# Nanobody design against a Bacillales DUF1659 domain-containing protein

Target sequence: MNPFVFQSATMTVFYQAGVDEHGEPVVKGTTYRNLVNTVTGAQIQTVAQALVGLTDFAYIESVKTQKDLIGV

Starting nanobody, numbered sequentially rather than by an antibody scheme: EVQLVESGGGLVQPGGSLRLSCAASGRSISTYLMGWFRQAPGQEREFVALISRLGGYTDYSDSAKGRFTISRDNAKNTVYLQMNSLKPEDTGVYFCAAKDISAKRYEYWGQGTQVTVSS

Modelled complex:
């Protein structure tokens, strides 16, 4: 079994940034890089909600993306 | 591909309730933002409700707020719209739709279910 070796992680924060001309919510995403290997979902949610909370936008959800190396 | 099939529409008196269901097949809806839209004859299709992938965020049109509730059950691959206090102006064809959260538009649409609110 080949171990996963952590390479990198990002988080993308999704939020509602108003409504369009048809009344449909506009969803946008902002990606933050260089997350540490030990980051938790709770830490991501807390930080993401705080970042969106500095705006008039509404927080929707976050996604963590992780790349790992395999082979050594 | 996601195939969406709505059901639960019908004729109801003003003030009544209906629960719409949207059954998905082909792929799990757990990765999709889900919405309900409606269209009356001669009108453009309009947004009704939206629910995030994990269900933690919902949003409603002004006409739906306080009367309609969107929910989802990812294990059953199904989305619901509970409609209470129905009015004649709610009459129309109701569509379930799915999109990737990064997409600009809803990519998958059902065929619709008719809701008629009349005495």

All structures and outcomes here were predicted by computation, and no affinity was measured.

## CDR2 and CDR3 along the target's strands

Carrying L54S and E107D, the binder in the first trial was predicted to interact more weakly than its parent, the starting design. Leucine and serine at CDR2 position 54 both only grazed target E61, and neither acidic residue at CDR3 position 107 made a lasting contact. The contacts left the decline unexplained.

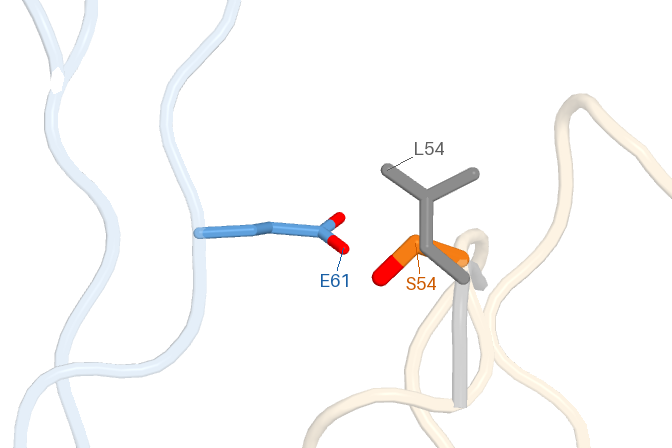
L54S near target E61, with the old side chain gray, the new one orange and target residues blue. Only one of the repeated predictions is pictured each time, with dashes for its possible hydrogen bonds; only those that persist from model to model count as bonds in the text.

L50N with R53K greatly reduced predicted binding. In the parent's CDR2, L50 lay against target P25, while R53 met target E61 through packing, a salt bridge and a backbone hydrogen bond. The variant could not be placed reliably. Asparagine may suit a proline ring less well than leucine, but neither substitution was tested alone.

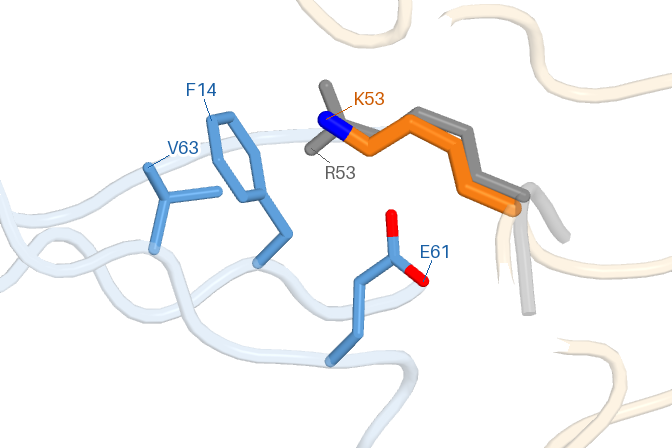
R53K with target F14, E61 and V63.

Upon Y57S and Y106V, the modelled complex formed about as readily as the parent's. In CDR2, Y57 had rested on target Q16 and I60; serine instead contacted target Y59 and I60, hydrogen-bonding to the I60 backbone. In CDR3, V106 kept the contact with target E24 and added a backbone hydrogen bond. The binder shifted, apparently trading old contacts for comparable ones, and the parent was kept.

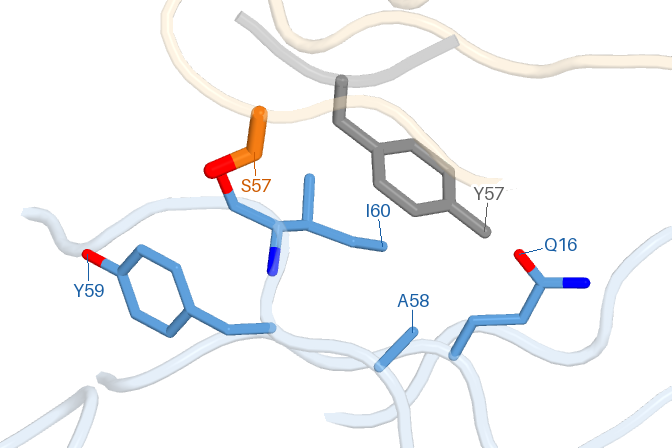
Y57S with target Q16, A58, Y59 and I60.

Introducing D59R and Y106D gave much looser predicted binding. Binder D59, in CDR2, had hydrogen-bonded to target Q16 and touched P25. No dependable structure emerged for the variant. Placing aspartate at 106 beside target E24 could have caused repulsion, though the arginine may also have contributed.

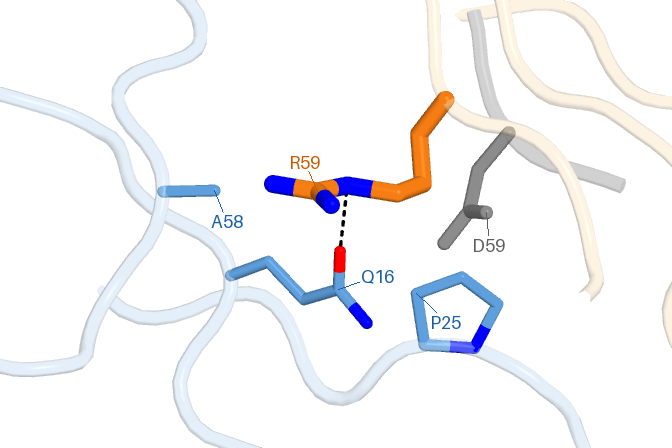
D59R with target Q16, P25 and A58.

With R53K and I101F installed, the binder was predicted to be far inferior. CDR3 residue I101 had nestled against target F14, V27 and E61, where a rigid phenyl ring might not fit. However, the variant's placement was uncertain, and the lysine could equally have been responsible.

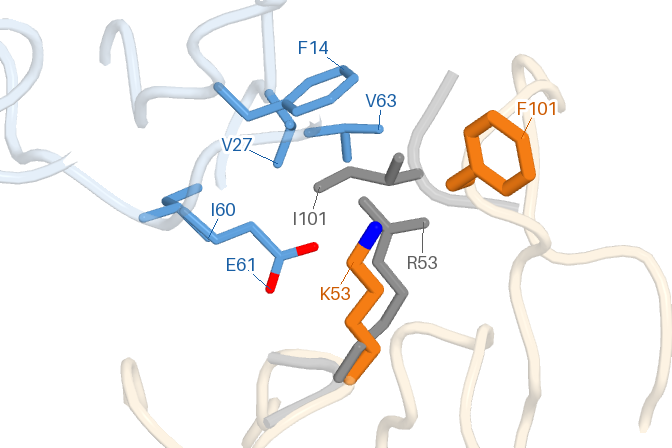
R53K and I101F, laid onto the parent's pose, with target F14, V27, I60, E61 and V63.

Once R53K and Y57P were in the sequence, predicted affinity was lower, again without a trustworthy binding geometry. Proline removed the aromatic ring facing target Q16 and I60 and would constrain the backbone. Every variant containing R53K had fared badly, but always alongside another substitution.

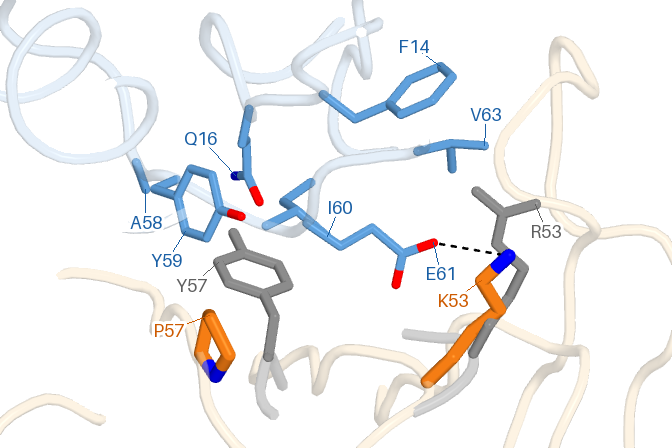
Y57P and R53K with target F14, Q16 and A58 through E61, plus V63.

## The surface around target Q16 and P25

Carrying Y57W, the binder formed a stronger predicted interaction and became the new parent. Tryptophan kept tyrosine's contacts with target Q16 and I60 and also reached P25. The broader ring probably covered this surface more fully, outweighing the loss of binder Y106's packing against target E24.

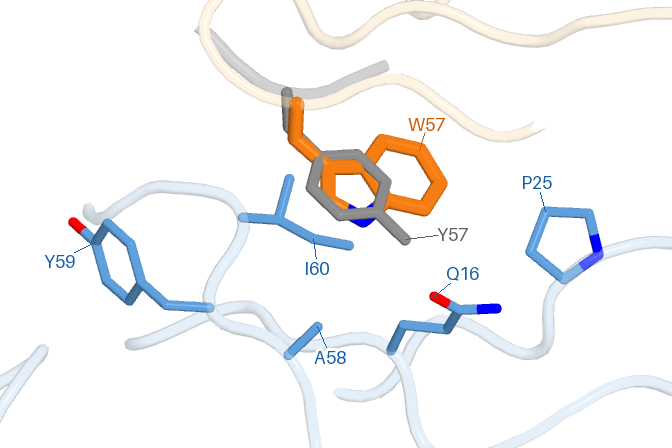
Y57W with target Q16, P25, A58, Y59 and I60.

The D59H substitution improved predicted binding and was carried forward. In the W57 parent, the aspartate touched target P25 but no longer hydrogen-bonded to Q16. Histidine restored that bond and kept the P25 contact. Its ring may have suited the proline better, while also removing a negative charge near an acidic stretch of the target.

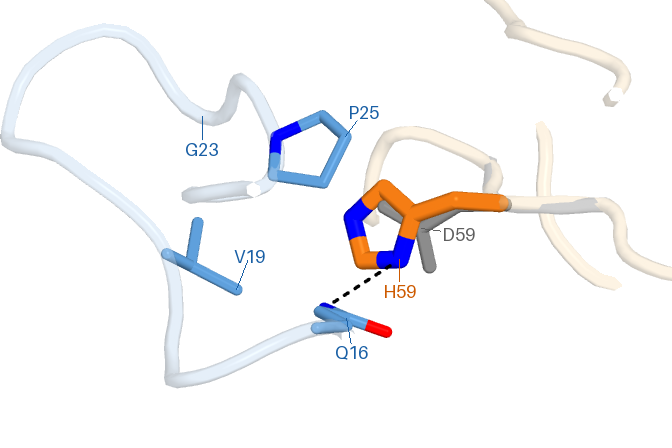
D59H with target Q16, V19, G23 and P25.

Upon W57N, the modelled complex formed far less readily. Like the earlier serine, asparagine contacted target Y59 and I60 and hydrogen-bonded to the I60 backbone as the binder shifted. Tryptophan's contacts with target Q16 and P25 vanished, as did those of binder H59. The shift had been tolerated with Y57S and Y106V, so it probably cost more here because this parent had more to lose.

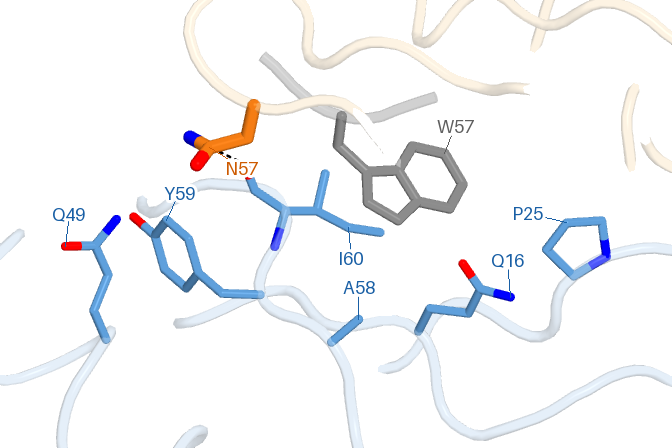
W57N with target Q16, P25, Q49, A58, Y59 and I60.

## CDR2 beside target I60 and E61

Introducing R53A and G55S gave tighter predicted binding, and this variant became the parent. Alanine gave up the salt bridge and packing with target E61 but kept the backbone hydrogen bond. Where glycine had made no stable contact, S55 hydrogen-bonded to the backbone of target I60 and, through its own backbone, to E61.

Binder S52 and the L54 backbone also engaged target E61, and W57 gained a hydrogen bond to target Q16, while binder I101 left target V27 and E61. The loop seemed to settle more closely around the glutamate, although this trial could not apportion the credit.

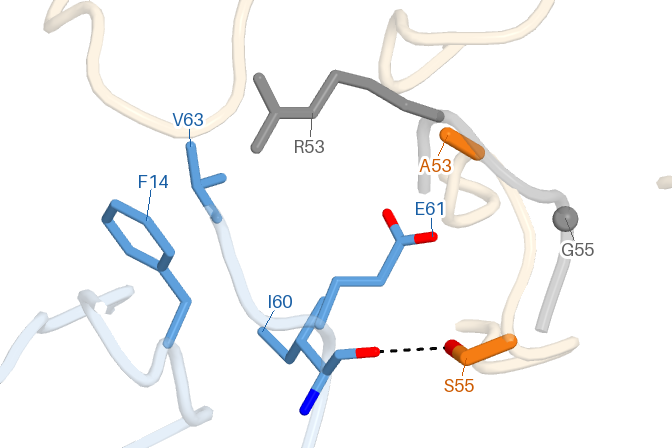
R53A and G55S with target F14, I60, E61 and V63.

With S55R installed, the binder was predicted to be far inferior. Arginine lay against target Q45 and E61 without forming a salt bridge, and serine's hydrogen bonds were lost. So were the bond from binder W57 to target Q16 and the contact of binder H59 with target V19, suggesting that the long side chain disturbed the whole loop.

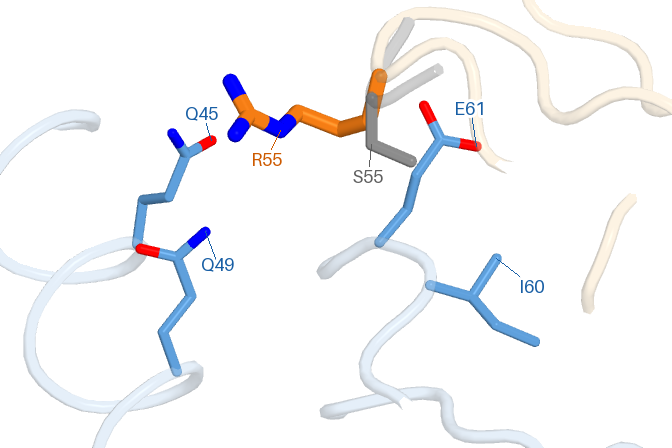
S55R with target Q45, Q49, I60 and E61.

## CDR3 near target E24 and F14

Once Y106R was in the sequence, predicted affinity was much lower. The tyrosine only brushed target E24, and although arginine offered an opposite charge, the variant had no reliable bound position. So marginal a contact did not explain the drop; position 106 may help shape CDR3.

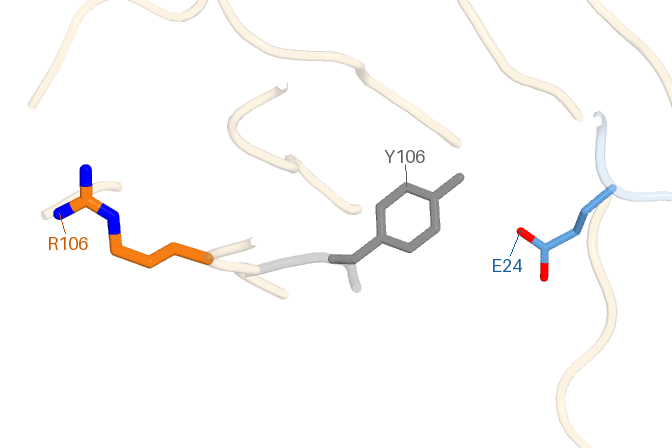
Y106R, laid onto the parent's pose, with target E24.

Carrying S102V, the binder had a predicted interaction that roughly matched the parent's. Valine packed against target F14, which serine had scarcely reached. The added hydrophobic contact evidently counted for little, and the substitution was not kept.

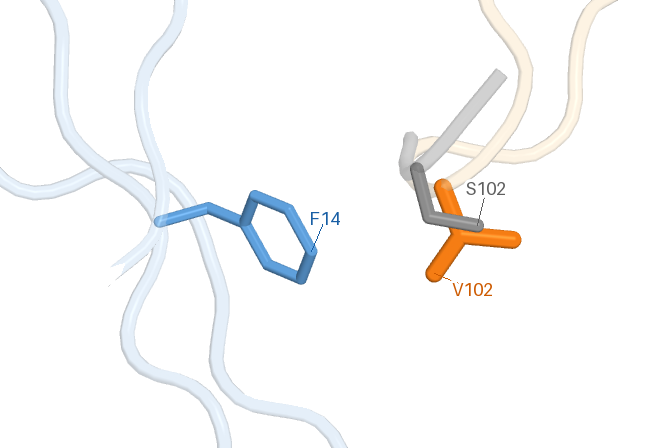
S102V with target F14.

## CDR2 from target V19 to E61

H59W did essentially nothing to predicted binding, and the parent stayed. By now histidine contacted target V19 and P25 and hydrogen-bonded to Q16 and the G23 backbone. Tryptophan preserved most of this but packed against Q16 instead of bonding to it, and binder W57 also lost its Q16 bond. Extra packing may have offset those losses.

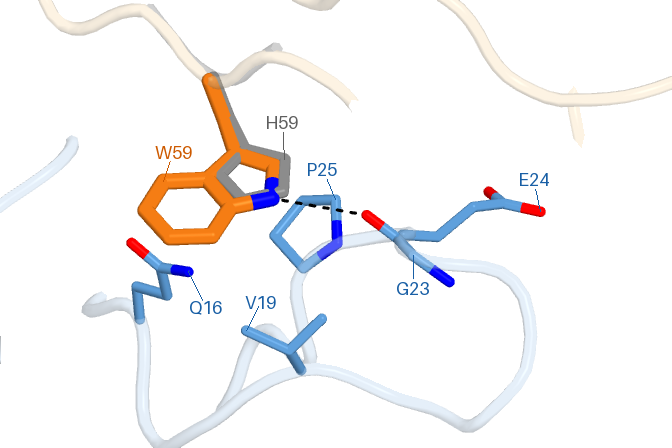
H59W with target Q16, V19, G23, E24 and P25.

Upon S52Y, the modelled complex formed far less readily. Serine had sat against target E61, whereas tyrosine reached target V27 and I60 and hydrogen-bonded to Q16. Despite these and other gains, the backbones of binder A53 and L54 lost their bonds to target E61, and framework F37 left target E24. The bulky ring probably pushed the loop away from the glutamate.

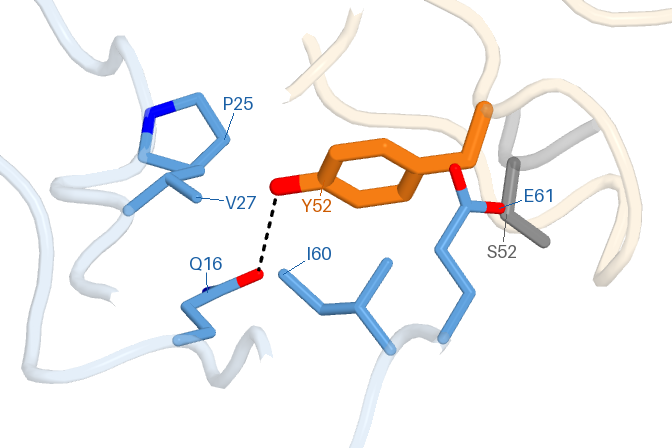
S52Y with target Q16, P25, V27, I60 and E61.

Introducing S52G and S55G left predicted binding about steady, and the serines were retained. G52 hardly touched target E61, and G55 lost serine's hydrogen bonds to target I60 and E61. These side chains thus appeared dispensable, hinting that the earlier gain owed more to R53A than to G55S, though the accompanying S52G left that uncertain.

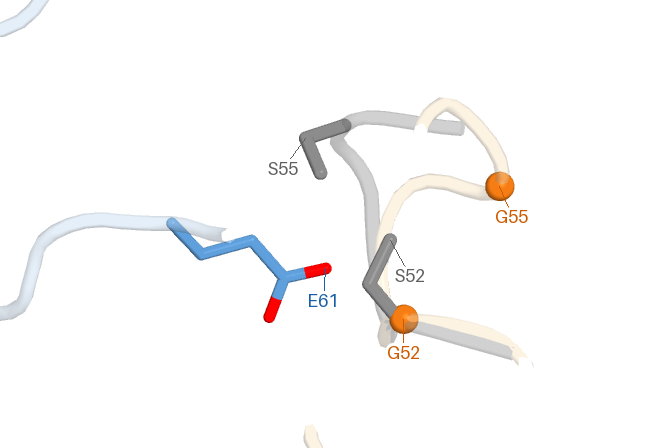
S55G and S52G near target E61, with the old binder laid onto the new pose.

With L54R and Y106K installed, the binder was predicted to be far inferior and could not be positioned with confidence. L54 had bonded to target E61 through its backbone, while Y106 only skimmed target E24. The result echoed Y106R, but the share due to L54R was unknown.

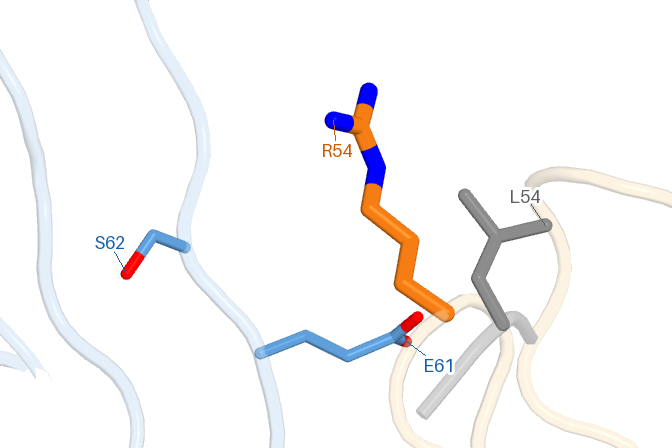
L54R, laid onto the parent's pose, with target E61 and S62.

Once H59D was in the sequence, predicted affinity was lower. Aspartate kept the contact with target P25 but lost histidine's interactions with Q16, V19 and G23. Framework F47 also left target G23, and binder W57 lost its bond to target Q16. This reversal supported the earlier preference for a ring at position 59.

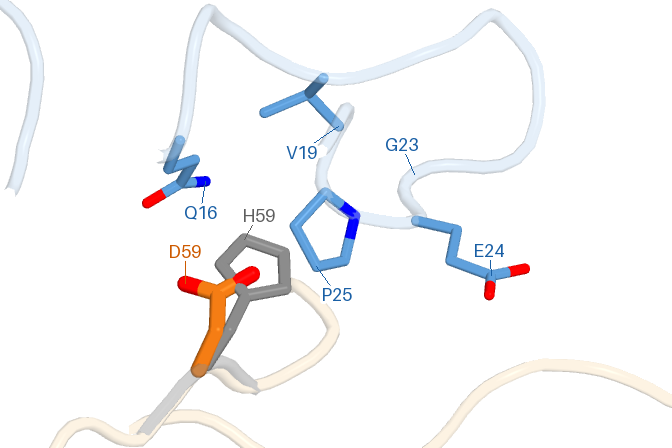
H59D with target Q16, V19, G23, E24 and P25.

## The complete interface

The best design carried R53A, G55S, Y57W and D59H. It had a confidently modelled interface and was predicted to bind far better than the starting nanobody.

Final sequence: EVQLVESGGGLVQPGGSLRLSCAASGRSISTYLMGWFRQAPGQEREFVALISALSGWTHYSDSAKGRFTISRDNAKNTVYLQMNSLKPEDTGVYFCAAKDISAKRYEYWGQGTQVTVSS

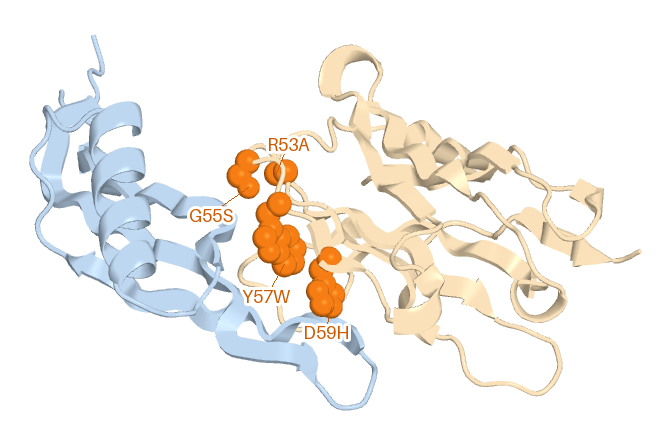
The final complex, with the target pale blue, the binder pale orange and side chains that differ from the start as orange spheres.

The predictions favored an interface carried mainly by CDR2, with large rings on one side and a compact loop on the other. Tryptophan did best at binder position 57, spanning target Q16, P25 and I60. Histidine or tryptophan at 59 covered target V19 and P25 and bonded to the G23 backbone. Near target E61, the models favored small residues at 52, 53 and 55, with backbone hydrogen bonds from 53 and 54; the original salt bridge was unnecessary.

Binder F37, F47 and L50 supported the interface along target G23 to P25, and I101 met target F14 and I60, although none was varied alone. The predictions argued against bulk at 52 or 55, asparagine in place of W57, aspartate at 59 and charged residues at 106. No variant that introduced arginine or lysine was predicted to bind better, even beside the target's glutamates.